# Mutating a nanobody against a cupin domain protein

The target was a cupin domain-containing protein from Bacillaceae, and the sequence used may cover only one domain of it. The site was made mostly of loops, with a strand alongside.

Target sequence: MTIKKAEESQTFNDARFTKNILFKEEGTTAFILNFLPGQTLPPHPHPGAHVYLFVMEGSGICTIDNEKHDISAKDVIHCEDKQILSVENNGHAPLSIYVVLAKKS

Starting nanobody (VHH): QVQLQESGGGLVQSGGSLRLSCAASRNTYSVLWMGWYRQAPGNQRELVASILSNGRTFYVDSVKGRFTISRDIAENTVYLQMNSLNPEDTAVYYCKGLFNRSRKSRQYWGKGTQVTVSS

Here is the predicted structure of the unmutated complex.
């Protein structure tokens, strides 16, 4: 059993979003993405893996296959491996998202 | 650990002004972002104004032109100048700050200060 305090991985950078790995196991990776207002995660797929996102704090736009969705704290999102995912903090407060990549069997 | 202390709240007549202050207890941290939130009874806490480390500011539409957020970097203090107050501005106002030290970030809330605007 390993316990980590998520706030210790809520680190931010003026120049770009941050990605902080919490757990990396065979078949799964868990990390936190952190965005100041105006920062983005560029569009990309996750070949061979399901993507699960949980918005910890803040709000923003999650785009999946060119469809924009408003997201806010406590939202849970699933993105399939072939879908193109991007995230933008279009708000005015910090945004943090917990992410799990789970390889497909 | 950073502690945030708000001051400057109180009772004011409609049309009046108040200046809120939020002082951070430690000056060895760099400030990435600071914001003022407010919460009226029965409502959720809402962001009112914020300021990024590069000086860029944000105001919610209902206060734009009346409220001004600013920073004193030397005193590690953020201010909210509130002019032309009306009863709808009545709320508890909270300061929130995001600070970096040695590649670690921490977010802190102040305890809040009451602002009451009488008609």
């Amino acid at each position: 059993m390993t316990i980590k305090k998520a706030e210790e991985s809520q680190t931010f950078n003026d120049a770009r979003f941050t990605k902080n790995i919490l757990f990396k196991e065979e078949g799964t990776t868990a990390f936190i993405l952190n965005f100041l207002p105006g920062q983005t995660l560029p569009p990309h797929p996750h070949p061979g893996a399901h993507v699960y996102l949980f918005v910890m704090e803040g709000s923003g736009i999650c785009t999946i296959d060119n469809e924009k969705h408003d997201i806010s704290a406590k939202d849970v999102i699933h993105c399939e491996d072939k879908q193109i995912l991007s995230v933008e903090n279009n708000g005015h407060a910090p945004l943090s998202i917990y992410v799990v990549l789970a390889k497909k069997s | 650990q950073v502690q945030l202390q708000e001051s400057g709240g109180g009772l004011v007549q409609s049309g009046g002004s108040l200046r809120l202050s939020c002082a951070a207890s430690r000056n060895t941290y760099s400030v990435l972002w600071m914001g003022w939130y407010r919460q009226a009874p029965g409502n959720q806490r809402e962001l009112v104004a914020s300021i990024l480390s590069n000086g860029r500011t944000f105001y919610v539409d209902s206060v734009k032109g009346r409220f001004t957020i600013s920073r004193d970097i030397a005193e590690n203090t953020v201010y909210l100048q509130m002019n032309s107050l009306n009863p709808e501005d009545t709320a508890v106002y909270y300061c929130k700050g995001l600070f970096n030290r040695s590649r670690k970030s921490r977010q802190y809330w102040g305890k809040g200060t009451q602002v009451t605007v009488s008609s």

Nothing was assayed; all structures and effects on binding were a model's predictions. Residues were numbered sequentially along each chain, with no antibody numbering scheme.

At the start, binder Trp33 in CDR1 lay against target Pro37, Ala93 and Pro94. Binder Leu47, Ser50 and Phe58 gathered around target His92, while binder Leu32 and several CDR3 residues met target Phe12. Each round mutated the best design so far, called the parent sequence.

## CDR1 and CDR2 against the target loops

Round 1 put lysine in place of Leu32 in CDR1 and asparagine in place of Lys96 in CDR3. The predicted effect on affinity was strongly detrimental. Leu32 had rested on target Phe12, whereas the lysine formed a salt bridge with target Asp14. Position 96 lost a faint contact with target Glu57. Binder Trp33 also left target Pro37, and binder Ser105 lost its hydrogen bond to the Phe12 backbone. The charge pair apparently could not repay these losses.

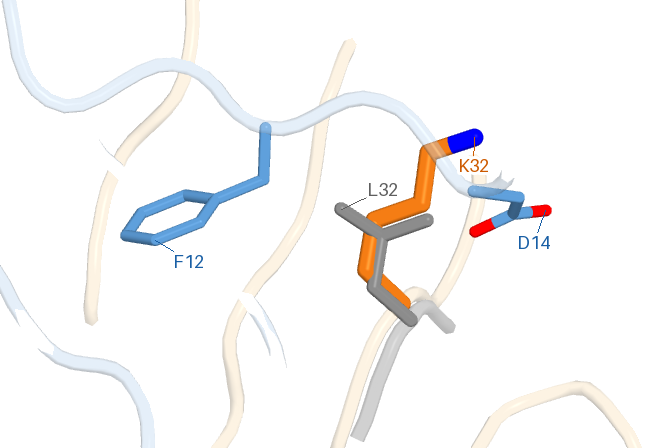
Lysine in place of Leu32, with the old side chain gray, the new one orange, and target Phe12 and Asp14 blue. These views use one predicted model apiece and draw its polar contacts as dashes; the discussion ignores those that don't recur across predictions.

With glycine in place of Leu52 in CDR2, the modelled complex of round 2 seemed more loosely bound. The leucine had lain against target Pro37, and glycine made no lasting contact. Proline offers a nonpolar ring, which a residue without a side chain presumably left uncovered.

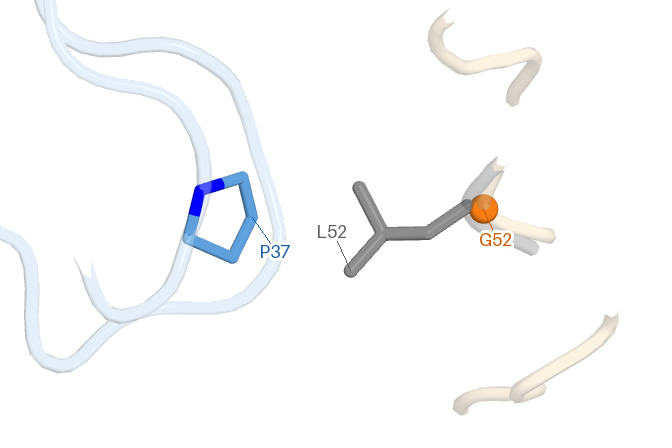
Glycine in place of Leu52, shown with target Pro37.

Round 3, histidine in place of Phe58 in CDR2 and tyrosine in place of Asn100 in CDR3, was predicted to underperform the parent sequence. Histidine kept the packing against target His92 and added a hydrogen bond to it. Tyrosine gave up the asparagine's bond to the target Phe12 backbone and only grazed Phe12 and Asn13. That loss looked the likelier cost, although neither mutation was tried alone.

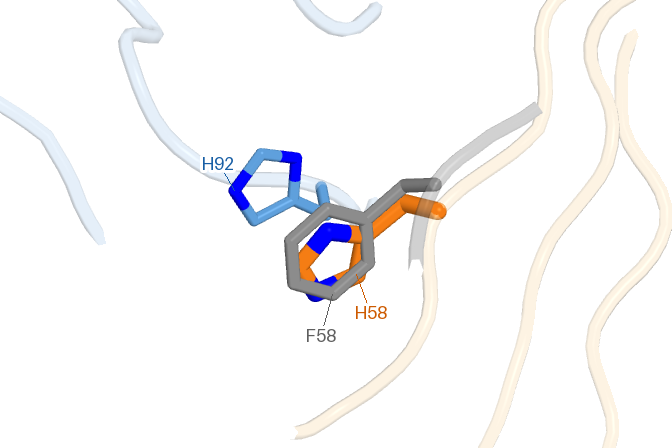
Histidine in place of Phe58, shown with target His92.

## CDR3 and CDR2 around Phe12, His92 and Pro37

Round 4 put tryptophan in place of Leu98 and proline in place of Gln107, both in CDR3. The expected effect on affinity was detrimental. Tryptophan retained the leucine's contacts with target Phe12 and Pro94 and reached target Gln10, but proline could not replace the glutamine's hydrogen bond to target Glu57. Binder Lys104 gained a salt bridge with target Glu8, while binder Ser105 lost its bond to the Phe12 backbone. Either the bulk or the rigid proline may have displaced the loop.

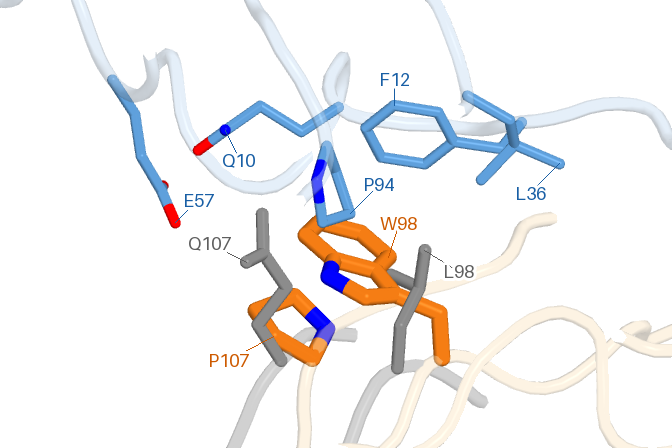
Tryptophan in place of Leu98 and proline in place of Gln107, with target Gln10, Phe12, Leu36, Glu57 and Pro94.

With glutamine in place of Ser50 in CDR2 and arginine in place of Lys96, the computed complex of round 5 seemed far more loosely bound. The nanobody could not be placed reliably, so no new contacts could be read. Ser50 had donated a hydrogen bond to the target His92 backbone, while Lys96 had only brushed target Glu57. A longer side chain may not have fitted beside His92.

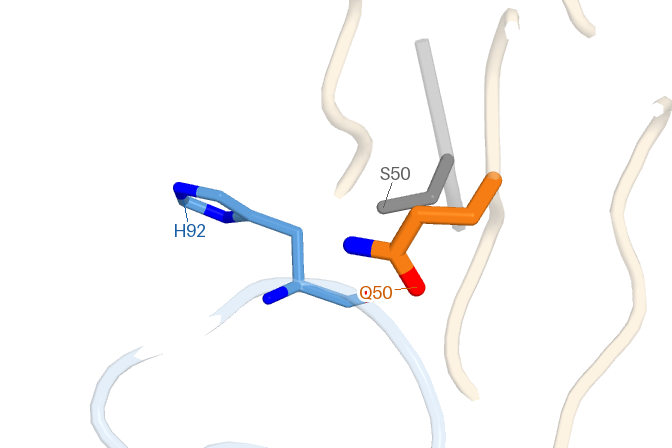
Glutamine in place of Ser50, shown with target His92.

Round 6, tyrosine in place of Leu52, fell far below the parent sequence in the prediction. Tyrosine still lay on target Pro37, but binder Trp33 no longer did. New packing of binder Ser105 on target Phe12 and of binder Gln107 on target Gln10 did not compensate. The larger ring may have crowded the tryptophan off the proline they had shared.

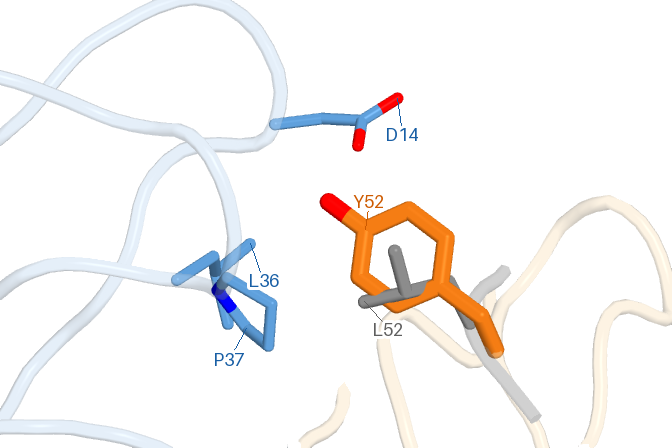
Tyrosine in place of Leu52, with target Asp14, Leu36 and Pro37.

## CDR3 and the target's N-terminal stretch

Round 7 put tyrosine in place of Arg103 and phenylalanine in place of Ser105, both in CDR3. The computed effect on affinity was unfavorable. Position 103 lost its light touch on target Thr11. Phe105 lay on target Phe12 instead of Thr11 and bonded to it backbone to backbone. Binder Lys104 picked up Thr11, and binder Arg106 bonded to the target Glu8 backbone. However, binder Leu32 moved from Phe12 to target Leu36, and binder Trp33 left target Pro37, suggesting that local gains came at the expense of CDR1 packing.

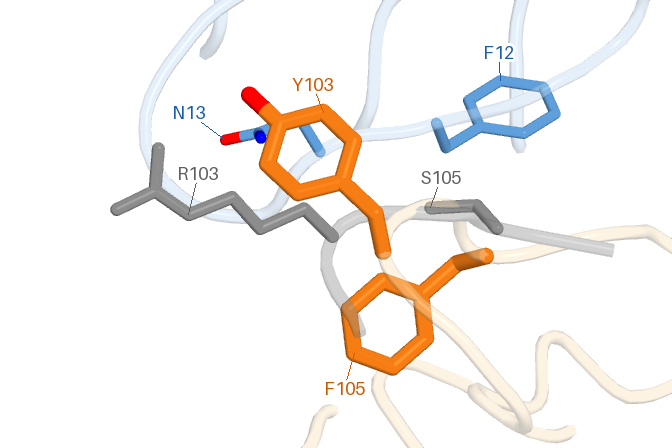
Phenylalanine in place of Ser105 and tyrosine in place of Arg103, with target Phe12 and Asn13 and the old binder laid onto the new pose.

With alanine in place of Leu52 and tyrosine in place of Leu98, the predicted complex of round 8 seemed much more loosely bound. No dependable binding geometry emerged. The two leucines had covered nonpolar target rings, Leu52 on Pro37 and Leu98 on Phe12 and Pro94. Shrinking one while making the other larger and more polar plausibly disturbed both patches.

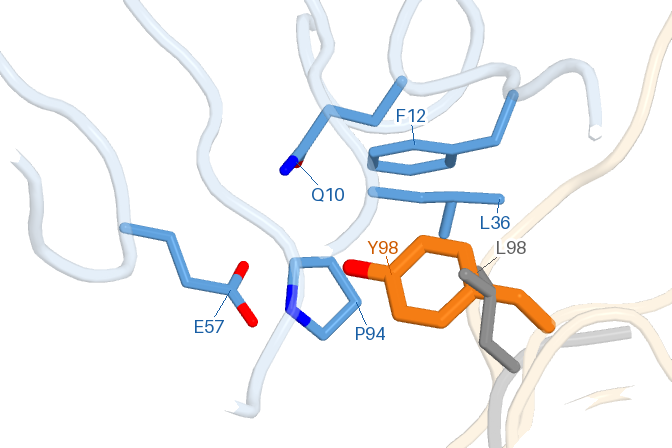
Tyrosine in place of Leu98, with target Gln10, Phe12, Leu36, Glu57 and Pro94.

Round 9, tryptophan in place of Gln107, was computed to trail the parent sequence by a wide margin. The hydrogen bond to target Glu57 gave way to packing on target Pro94. Proline had removed the same bond in round 4, so this position appeared to suit a flexible polar side chain able to reach the carboxylate.

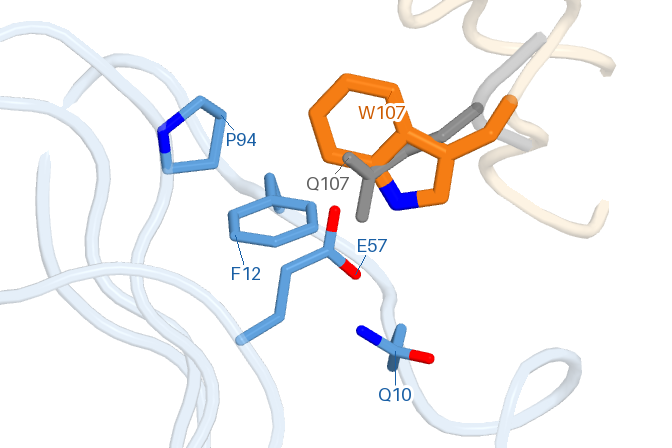
Tryptophan in place of Gln107, with target Gln10, Phe12, Glu57 and Pro94.

Round 10 put isoleucine in place of Leu52 and arginine in place of Ser105. The predicted effect on affinity was detrimental. Isoleucine, which branches closer to the backbone than leucine, scarcely reached target Pro37. Arginine formed a salt bridge with target Glu7 but abandoned the serine's contacts with target Thr11 and the Phe12 backbone. Either loss could have accounted for the result.

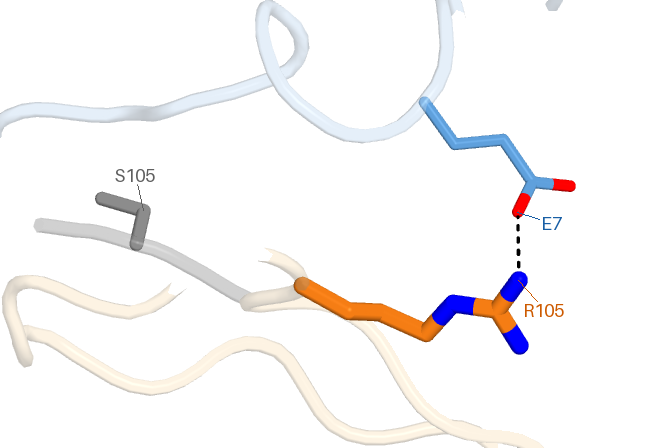
Arginine in place of Ser105, with target Glu7 and the old binder laid onto the new pose.

## The Asp14 and His92 sides of the site

With lysine in place of Leu32 and glutamate in place of Arg103, the modelled complex of round 11 seemed far more loosely bound. Lys32 exchanged target Phe12 for packing and a salt bridge with target Asp14. Position 103 lost its marginal contact with target Thr11, which binder Lys104 took up. Lysine had now fared badly with two different partners, which pointed to the charge at position 32 without isolating it.

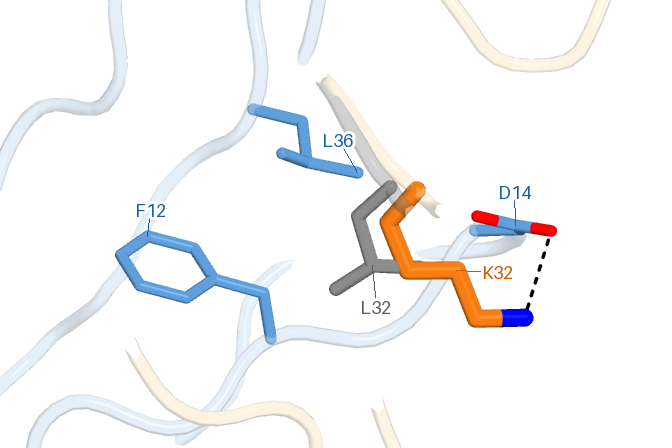
Lysine in place of Leu32, with target Phe12, Asp14 and Leu36.

Round 12, threonine in place of Phe58, was predicted to outperform the parent sequence and became the new parent. Threonine preserved the packing against target His92 and added a hydrogen bond, something a phenyl ring cannot offer in the same way. The bond, the smaller size or both may have helped. Histidine had made the same kinds of contact in round 3, but was bulkier and had arrived with a second mutation.

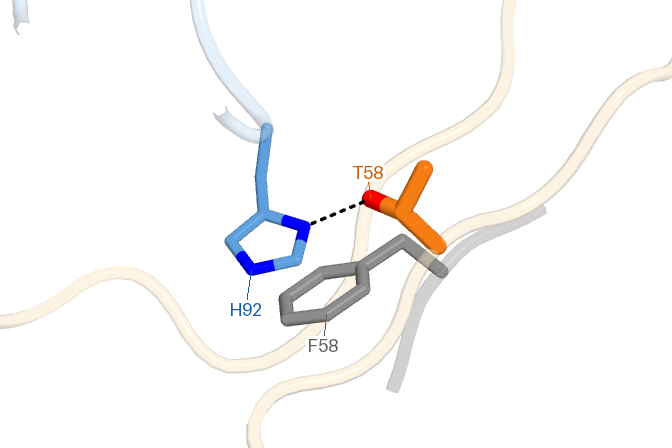
Threonine in place of Phe58, shown with target His92.

## CDR2 and the middle of CDR3

Round 13 put tryptophan in place of Leu52 and lysine in place of Arg103. The expected effect on affinity was strongly detrimental. The model found no convincing arrangement of the complex. Arg103 had only skimmed target Thr11 and lysine kept its charge, so the likelier cause was a large indole where leucine had fitted against target Pro37.

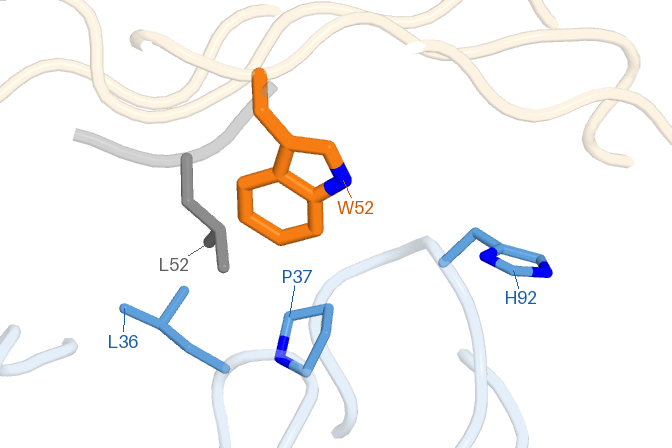
Tryptophan in place of Leu52, with target Leu36, Pro37 and His92.

With glycine in place of Ser53 in CDR2 and aspartate in place of Asn100, the computed complex of round 14 seemed more loosely bound. Glycine lost a glancing contact with target Asp14, and aspartate lost the hydrogen bond to the target Phe12 backbone. Aspartate resembles asparagine in shape but lacks its amide donor, and its charge may also have been unwelcome near Asp14.

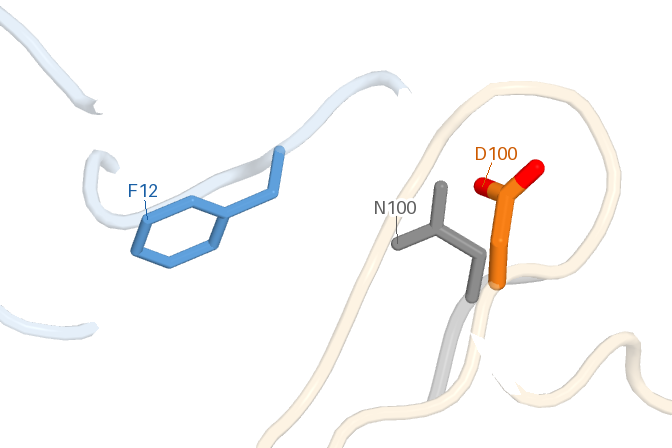
Aspartate in place of Asn100, shown with target Phe12.

Round 15, glycine in place of both Thr58 in CDR2 and Ser102 in CDR3, outperformed the parent sequence in the prediction, and both mutations were carried forward. Gly58 lost the threonine's hydrogen bond and hardly met target His92, but binder Ser50 now packed against that histidine and the backbone of binder Tyr59 bonded to it. Binder Leu32 gained target Leu36, while binder Leu98 lost target Pro94. Less bulk at position 58 may have let His92 settle closer to CDR2. Position 102 had no persistent contact before or after, though it could have altered the loop's shape.

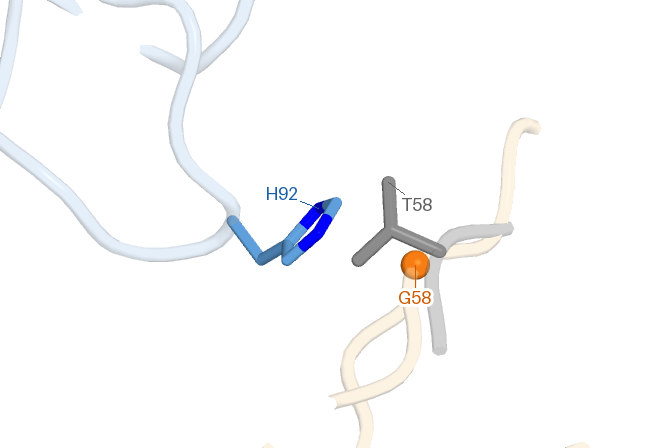
Glycine in place of Thr58, shown with target His92.

## Around the Phe12 loop and Leu36

Round 16 put threonine in place of Leu32 and serine in place of Asn100. The modelled effect on affinity was strongly unfavorable. In this parent sequence Leu32 lay against target Phe12, Asp14 and Leu36, all of which threonine merely brushed. Serine lost the bond to the Phe12 backbone. Binder Ser53 gained a hydrogen bond to Asp14 and binder Leu98 regained target Pro94, but both new side chains were probably too short for their roles.

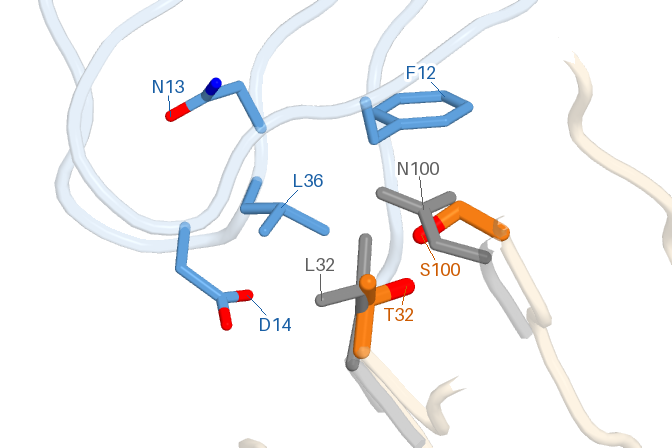
Threonine in place of Leu32 and serine in place of Asn100, with target Phe12, Asn13, Asp14 and Leu36.

With methionine in place of Leu32 and tyrosine in place of Arg106 in CDR3, the predicted complex of round 17 seemed more tightly bound, and this design became the parent sequence. Methionine lay along target Asn13 and Asp14, where leucine had met Phe12, Asp14 and Leu36. Its flexible, uncharged chain may have followed the loop more easily. Neither arginine nor tyrosine at position 106 held a stable target contact here, and the contacts did not establish which mutation helped.

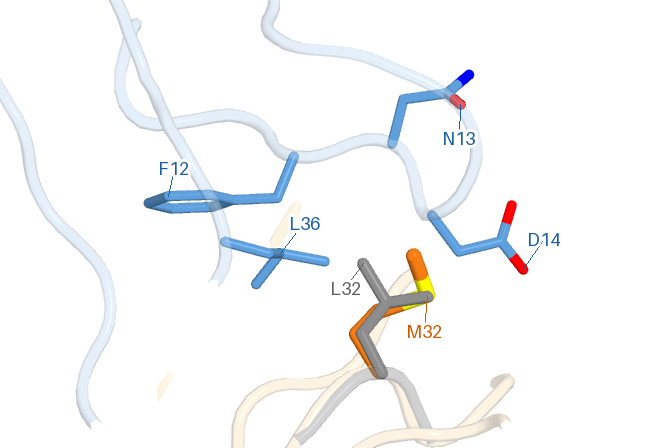
Methionine in place of Leu32, with target Phe12, Asn13, Asp14 and Leu36.

Round 18, valine in place of Leu52 and tyrosine in place of Ser105, was predicted to fall far short of the parent sequence. Leu52 had by now spanned target Leu36 and Pro37, and valine reached only Pro37. Tyrosine kept the serine's contacts with target Thr11 and the Phe12 backbone and added packing on Phe12, while binder Leu98 regained target Pro94. The shorter valine may have contributed, but the contacts did not explain so large a drop.

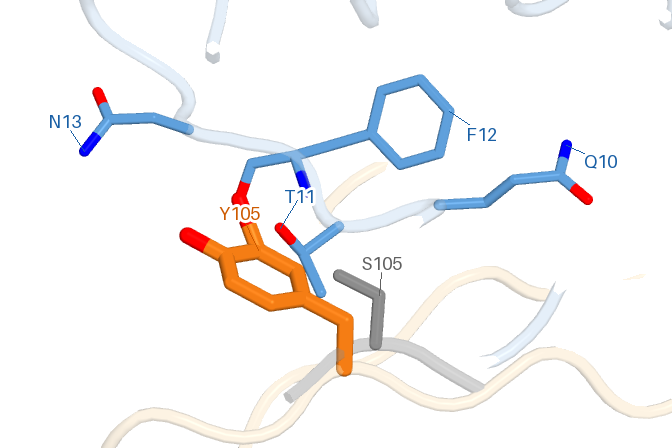
Tyrosine in place of Ser105, with target Gln10, Thr11, Phe12 and Asn13.

## The whole interface

The best design came from round 17. It carried methionine in place of Leu32, glycine in place of Phe58 and Ser102, and tyrosine in place of Arg106. It was predicted to be far better than the start, with a confidently modelled interface.

Final nanobody: QVQLQESGGGLVQSGGSLRLSCAASRNTYSVMWMGWYRQAPGNQRELVASILSNGRTGYVDSVKGRFTISRDIAENTVYLQMNSLNPEDTAVYYCKGLFNRGRKSYQYWGKGTQVTVSS

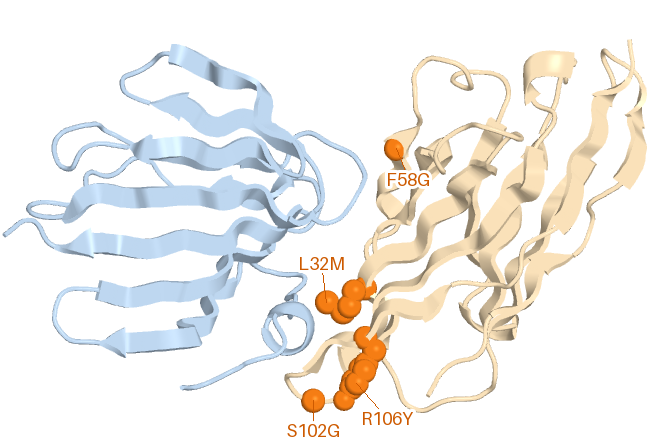
The whole final complex, with the target pale blue, the binder pale orange and the side chains that differ from the start as orange spheres.

Around target His92, the predictions favored a small residue at binder position 58, with Leu47 packing nearby and hydrogen bonds from Trp33, Ser50 and the Tyr59 backbone. At target Pro37 they favored binder Trp33 together with leucine at position 52, where every design with a smaller, beta-branched or aromatic replacement did worse.

Along the target's Phe12 loop, they favored a long, uncharged side chain at binder position 32, leucine at 98, and Asn100 and Ser105 bonding to the target backbone. Glutamine remained the preferred residue at 107, although its bond to target Glu57 was not among the final contacts. The predictions argued against lysine at 32, against added aromatic bulk at 98, 100, 105 or 107, and against trading packing or backbone hydrogen bonds for salt bridges, though most of that evidence came from paired mutations.